Interviewer: A proline marks the entrance to an exposed strand on our target, the RNase NYN domain of the uncharacterized Methanocaldococcus jannaschii protein MJ1085.

The target sequence is RRIVIIDAISVLNNMHNLSPNSIENLIKKIKNAGFKNIITVMDTVTYYKIKGKDICRFLANECNIKVSKSKDEAYKLIIEYIKNFGALVISNASFKDYIIKDSKLFYKDIKEYIIPFIVENGE

The starting 64-residue minibinder is MAKLKEVDESSLSPSARRALRAFIKKNSSSKNRLFLLLISKGGNLSIYLYPKGKKLYQLDKEIN

The predicted pose of the binder on its target:
């Protein structure tokens, strides 16, 4: 079953002017589309921004949460999921600094697995 | 299983359509295969998928 990773660092930074339920709605819609294996990845800084809020409880109940010590460790973890499991990643990060030039086992541009996004306010 | 509905770009607001087109143009040479458009209006989130070079699709609109 395909893993979908939500880069919460990228998503929360880009959705800060949206309604508080926006990430919840995103996760619900992704699940309804048939992607039930969702992992939300963030760093400690991002986790403490949401700790004790409804969104943190939602994430704990509705998907897997991975909290890394730093942004660097979070993005390295995301790359490992792409490499080992072919995970799709919702993120606007470039990942350039975290790509390890590997042997002939991993020649694909990881961008094929990354789903960049834009956020627009509707009127 | 997957609930995707093909939609015309004309169903987007003019500003959303311009943003999508600029986003695709900026990424025209990239290896990304799929793009996501999130439109927020009054607590509702509309989610669109754009497979590069193909049609625009909307995820299930149902939000609780």
């Amino acid at each position: 079953r395909r893993i979908v990773i939500i880069d919460a660092i990228s998503v929360l930074n880009n959705m800060h002017n949206l309604s508080p339920n926006s990430i919840e709605n995103l996760i619900k819609k992704i699940k309804n589309a048939g992607f039930k294996n969702i992992i939300t990845v963030m760093d400690t800084v991002t986790y403490y921004k949401i700790k004790g809020k409804d969104i943190c409880r939602f994430l704990a109940n509705e998907c897997n949460i991975k909290v890394s010590k730093s942004k660097d460790e979070a993005y390295k973890l995301i790359i490992e999921y792409i490499k080992n499991f072919g995970a799709l990643v919702i993120s606007n990060a470039s990942f350039k600094d975290y790509i390890i030039k590997d042997s002939k086992l991993f020649y694909k541009d990881i961008k094929e697995y990354i789903i960049p996004f834009i956020v627009e306010n509707g009127e | 299983m997957a609930k995707l509905k093909e939609v015309d770009e004309s169903s987007l607001s003019p500003s959303a359509r311009r943003a999508l087109r600029a986003f695709i143009k900026k990424n025209s040479s990239s290896k990304n295969r799929l793009f996501l458009l999130l439109i927020s209006k009054g607590g509702n989130l509309s989610i669109y998928l754009y497979p590069k070079g193909k049609k625009l699709y909307q995820l299930d609109k149902e939000i609780n």

How do they meet?

Designer: Every structure here, and every gain or loss in binding, is computed rather than measured. Starting at that proline, P116, the target's backbone pairs with the binder's first strand. The binder's second strand rests against target helix residues N25, L26 and K29.

Interviewer: What happens with the binder changes A16E, N32K, L38I and I39V?

Designer: They are predicted to weaken binding. Binder loop residue N32 hydrogen-bonds to the backbone of target K111 and I114, and lysine loses those bonds. On the first strand, I38 trades target M15 for L26. The lost bonds may be responsible, but no change is isolated.

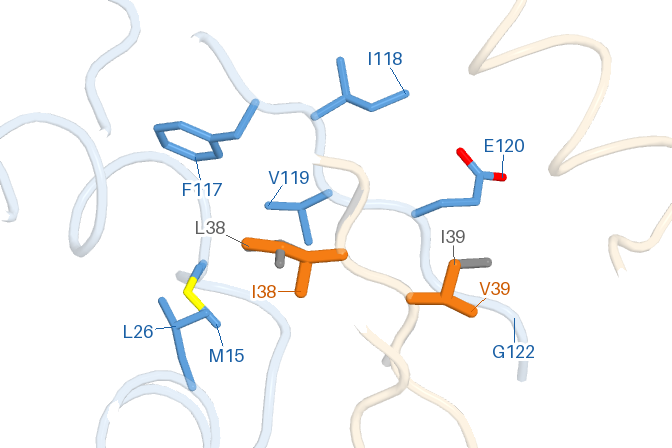
L38I and I39V near target M15, L26 and E120, with old side chains gray, new ones orange and target residues blue. Dashes in these pictures mark polar contacts in a single prediction; some don't hold up in repeat predictions, and the text doesn't count them.

Interviewer: How about M1S, L34N, L38Q and K61V?

Designer: Predicted binding is greatly reduced, with no reliable placement of the binder. Its L34 ordinarily touches target I115, and its L38 meets target M15 and V119. Polar amides probably suit those greasy surfaces poorly.

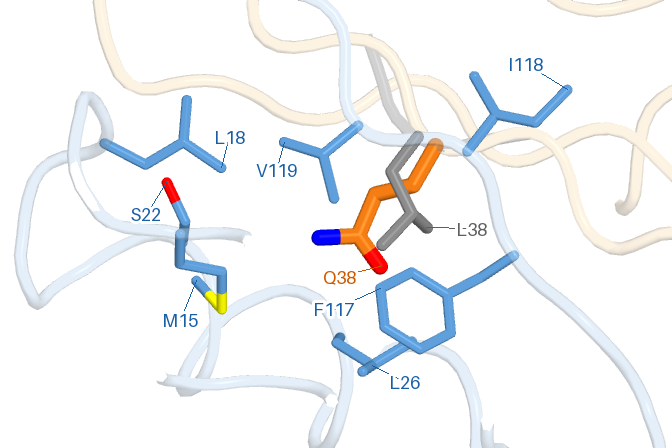
L38Q beside target M15, L26 and V119.

Interviewer: And K31G, F35R, S40K and I47V?

Designer: This candidate is predicted to impair binding. Glycine gives up the binder loop's packing against target D109. Binder K40 reaches target N17 and S19, and V47 keeps its partners, but binder L38 loses target M15. The added contacts apparently fail to compensate.

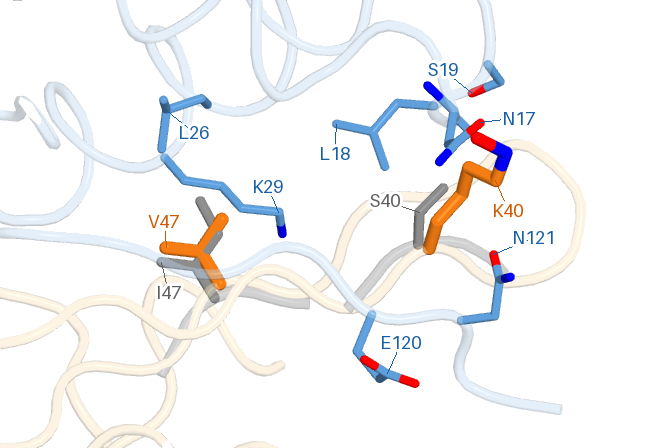
S40K and I47V with target N17, L18, S19, L26 and K29.

Interviewer: What do N32K, F35V, I39V and I63S do?

Designer: They are predicted to diminish binding. Binder V35 keeps target P116 and adds I118, but serine at 63 gives up packing against target N25 and K29. Lysine at 32 again forfeits the asparagine's hydrogen bonds, suggesting that the short amide fits there better.

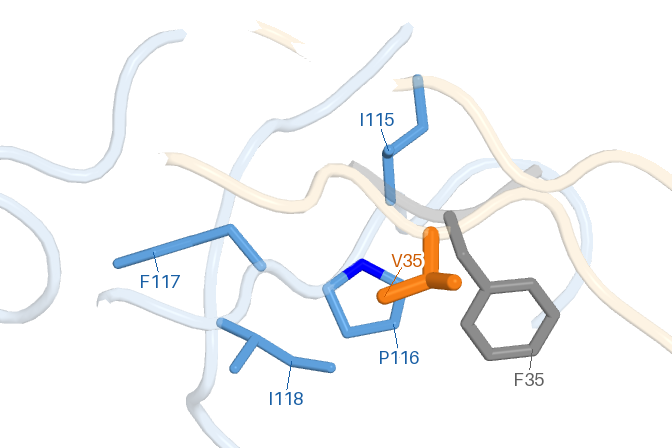
F35V beside target P116 and I118.

Interviewer: What about R33K, L37H, K41R and I47D?

Designer: Predicted binding is sharply reduced, and no dependable complex emerges. Binder I47 normally lies against target L26 and K29, where burying aspartate could be costly. The changes also alter binder R33, which forms a salt bridge with target E112, so the cause is uncertain.

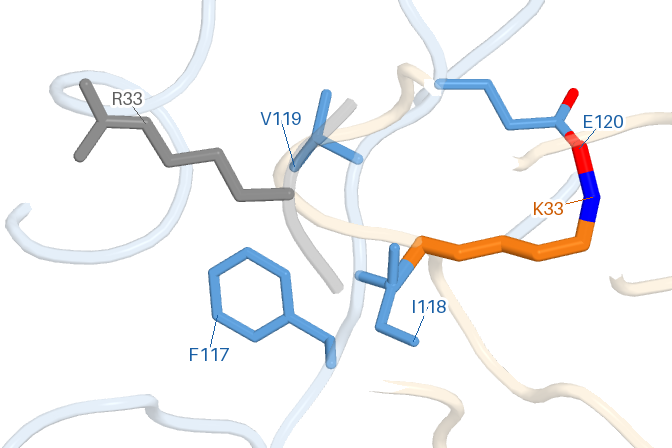
R33K, with the old binder laid onto the new pose, and target F117 through E120.

Interviewer: And A2Q with L38R?

Designer: The pair is predicted to weaken binding severely, leaving the binder's position unresolved. Binder A2 only grazes target A33, so the likelier problem is arginine's charge entering the nonpolar patch at target M15 and V119.

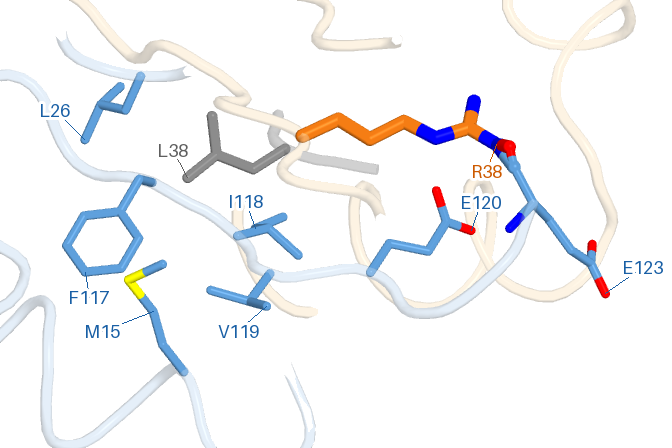
L38R near target M15, L26 and V119.

Interviewer: How do I39V and I63V fare?

Designer: They are predicted to impair binding greatly. Either residue at binder position 39 just brushes target E120 and G122. Shortening 63 loses packing against target N25 and K29, while binder N32 loses its bond to target K111. These shifts don't fully explain so large a drop.

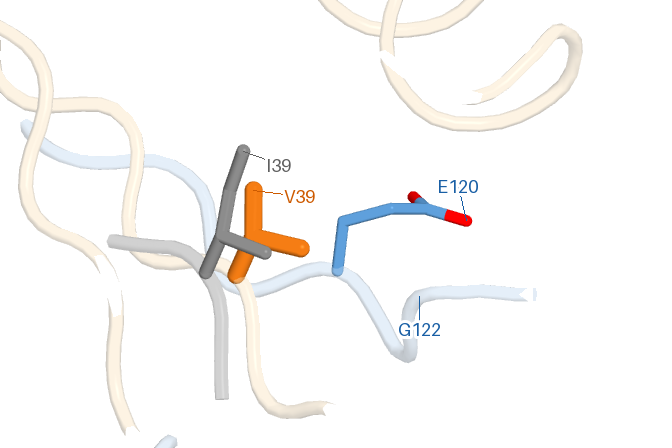
I39V beside target E120 and G122.

Interviewer: What comes of L38I and S46H?

Designer: They are predicted to improve binding, and this candidate replaces the start as the working design. Binder I38 keeps its backbone bonds and its contacts with target M15 and V119, while adding L26. H46, on the second strand, makes no lasting target contact. Isoleucine's branched, strand-friendly shape plausibly helps, although it also appears in the weaker first candidate, where it misses M15.

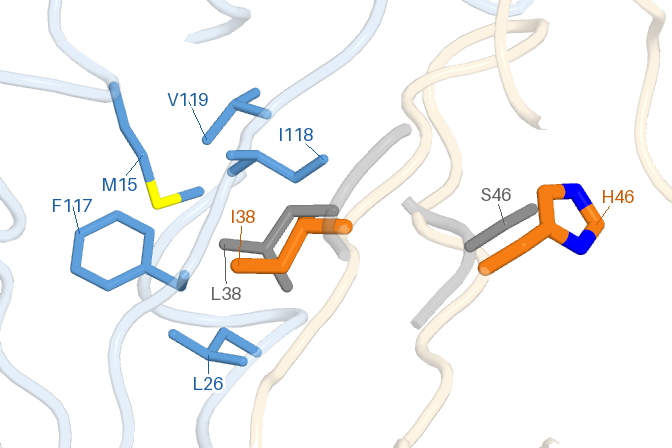
L38I and S46H with target M15, L26 and V119.

Interviewer: And F23L, K31Y, L34R and L45Y?

Designer: Against the new working design, predicted binding is greatly reduced, with no trustworthy arrangement. Binder helix residue F23 normally spans target P116, F117 and I118, which leucine may cover less well. Arginine at 34 also puts charge where leucine meets target I115. Either could contribute.

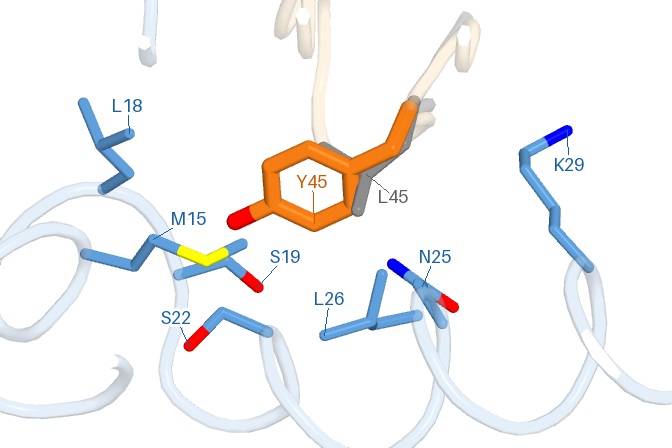
L45Y near target S22, N25 and L26.

Interviewer: What about I39V with I47V?

Designer: These are predicted to boost binding slightly, and both carry forward. Binder V47 still touches target L26 and K29, while V39 remains peripheral. Elsewhere, binder L45 gains target M15 and binder L59 gains target K29, so the smaller side chains may let their neighbors settle closer.

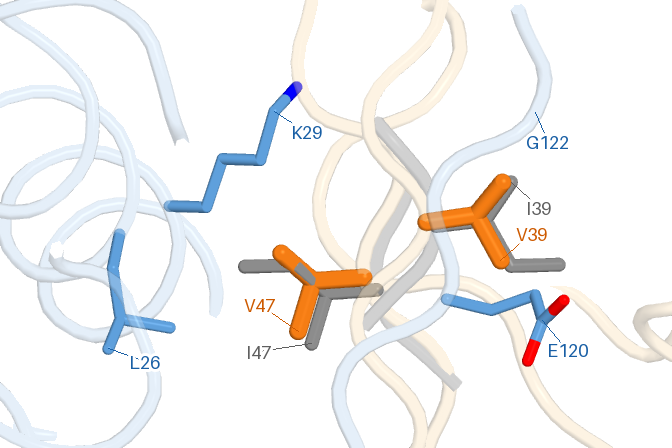
I47V and I39V with target L26, K29, E120 and G122.

Interviewer: How do S40T and L45Y compare?

Designer: Predicted binding is reduced, so neither is kept. Threonine adds a hydrogen bond to the backbone of target E120, and tyrosine adds one to target S22. However, position 45 loses target L26, and binder L59 loses target I30 and A33. The bulky ring may cost more in packing than the bonds repay.

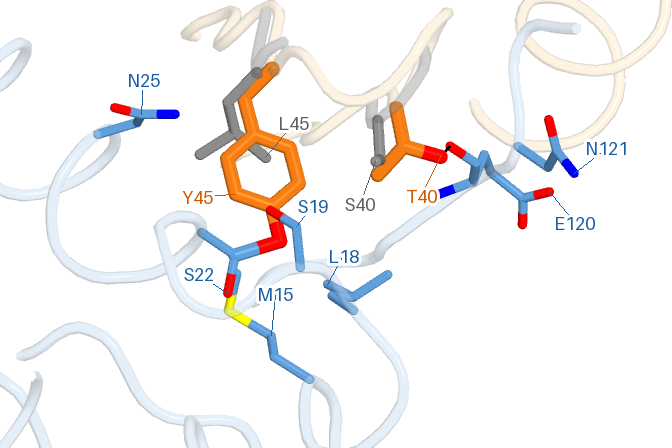
L45Y and S40T with target L18, S22, N25 and E120.

Interviewer: And L4M, R18K, L37M and S40R?

Designer: Together they are predicted to strengthen binding, and all join the working design. Binder M37 still meets target I118, and R40 retains target L18 and the backbone pairing. Binder M4 skims target A33, while K18 has no stable partner. Binder A19 regains target E120 as binder L45 loses target M15, so the contacts offer no clear explanation.

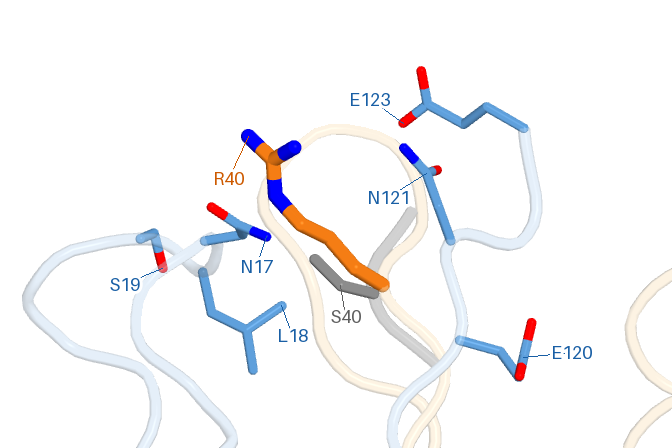
S40R near target N17, L18 and E120.

Interviewer: What happens with N32L, G42N, G43Y and V47E?

Designer: They are predicted to diminish binding drastically, with no convincing docked structure. Leucine's side chain cannot make the hydrogen bonds of binder N32, and glutamate brings charge toward target L26. Replacing the glycines may also strain the binder's turn between strands.

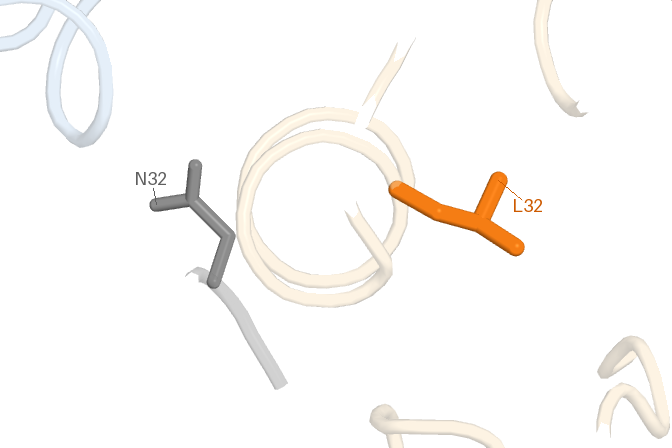
N32L, with the old binder laid onto the new pose and no target residue close enough to draw.

Interviewer: And N32D with I38L?

Designer: Predicted binding is greatly reduced, and the binding geometry is uncertain. Leucine at 38 is tolerated in the starting design, which points suspicion toward N32D. Aspartate resembles asparagine in shape, but its side chain cannot donate hydrogen bonds to the backbone of target K111 and I114.

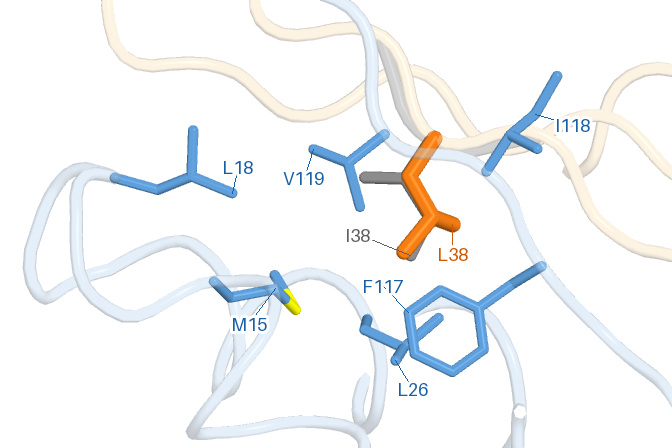
I38L beside target M15, L26 and V119.

Interviewer: Which design is best overall?

Designer: The working design carrying L4M, R18K, L37M, L38I, I39V, S40R, S46H and I47V. Its predicted binding is greatly improved over the start, and its interface is modelled with confidence.

Its sequence is MAKMKEVDESSLSPSARKALRAFIKKNSSSKNRLFLMIVRKGGNLHVYLYPKGKKLYQLDKEIN

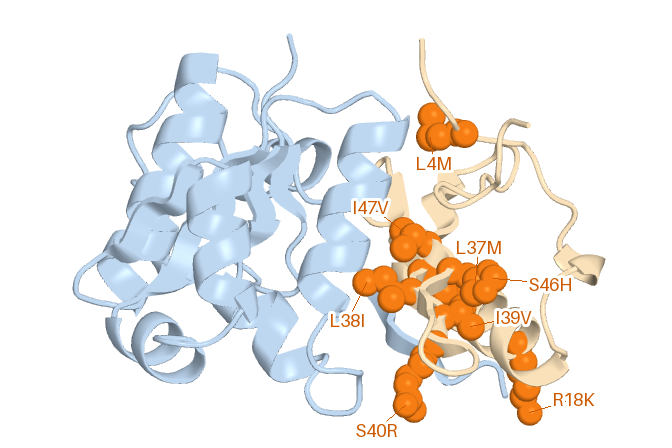
The final complex, with the target pale blue, the binder pale orange and side chains differing from the start as orange spheres.

Interviewer: What does this target want from a binder?

Designer: The predictions favor a strand whose positions 36, 38 and 40 pair with the target backbone from P116 to G122. Around it they favor nonpolar binder side chains: phenylalanine at 23, leucine at 34, 36 and 45, isoleucine at 38, and valine or isoleucine at 47. They also favor keeping asparagine at 32 and isoleucine at 63, while position 40 accommodates arginine.

Because the changes come in groups, each preference is an inference. The predictions argue most consistently against replacing binder N32, or putting polar or charged residues at binder positions 34, 38 and 47.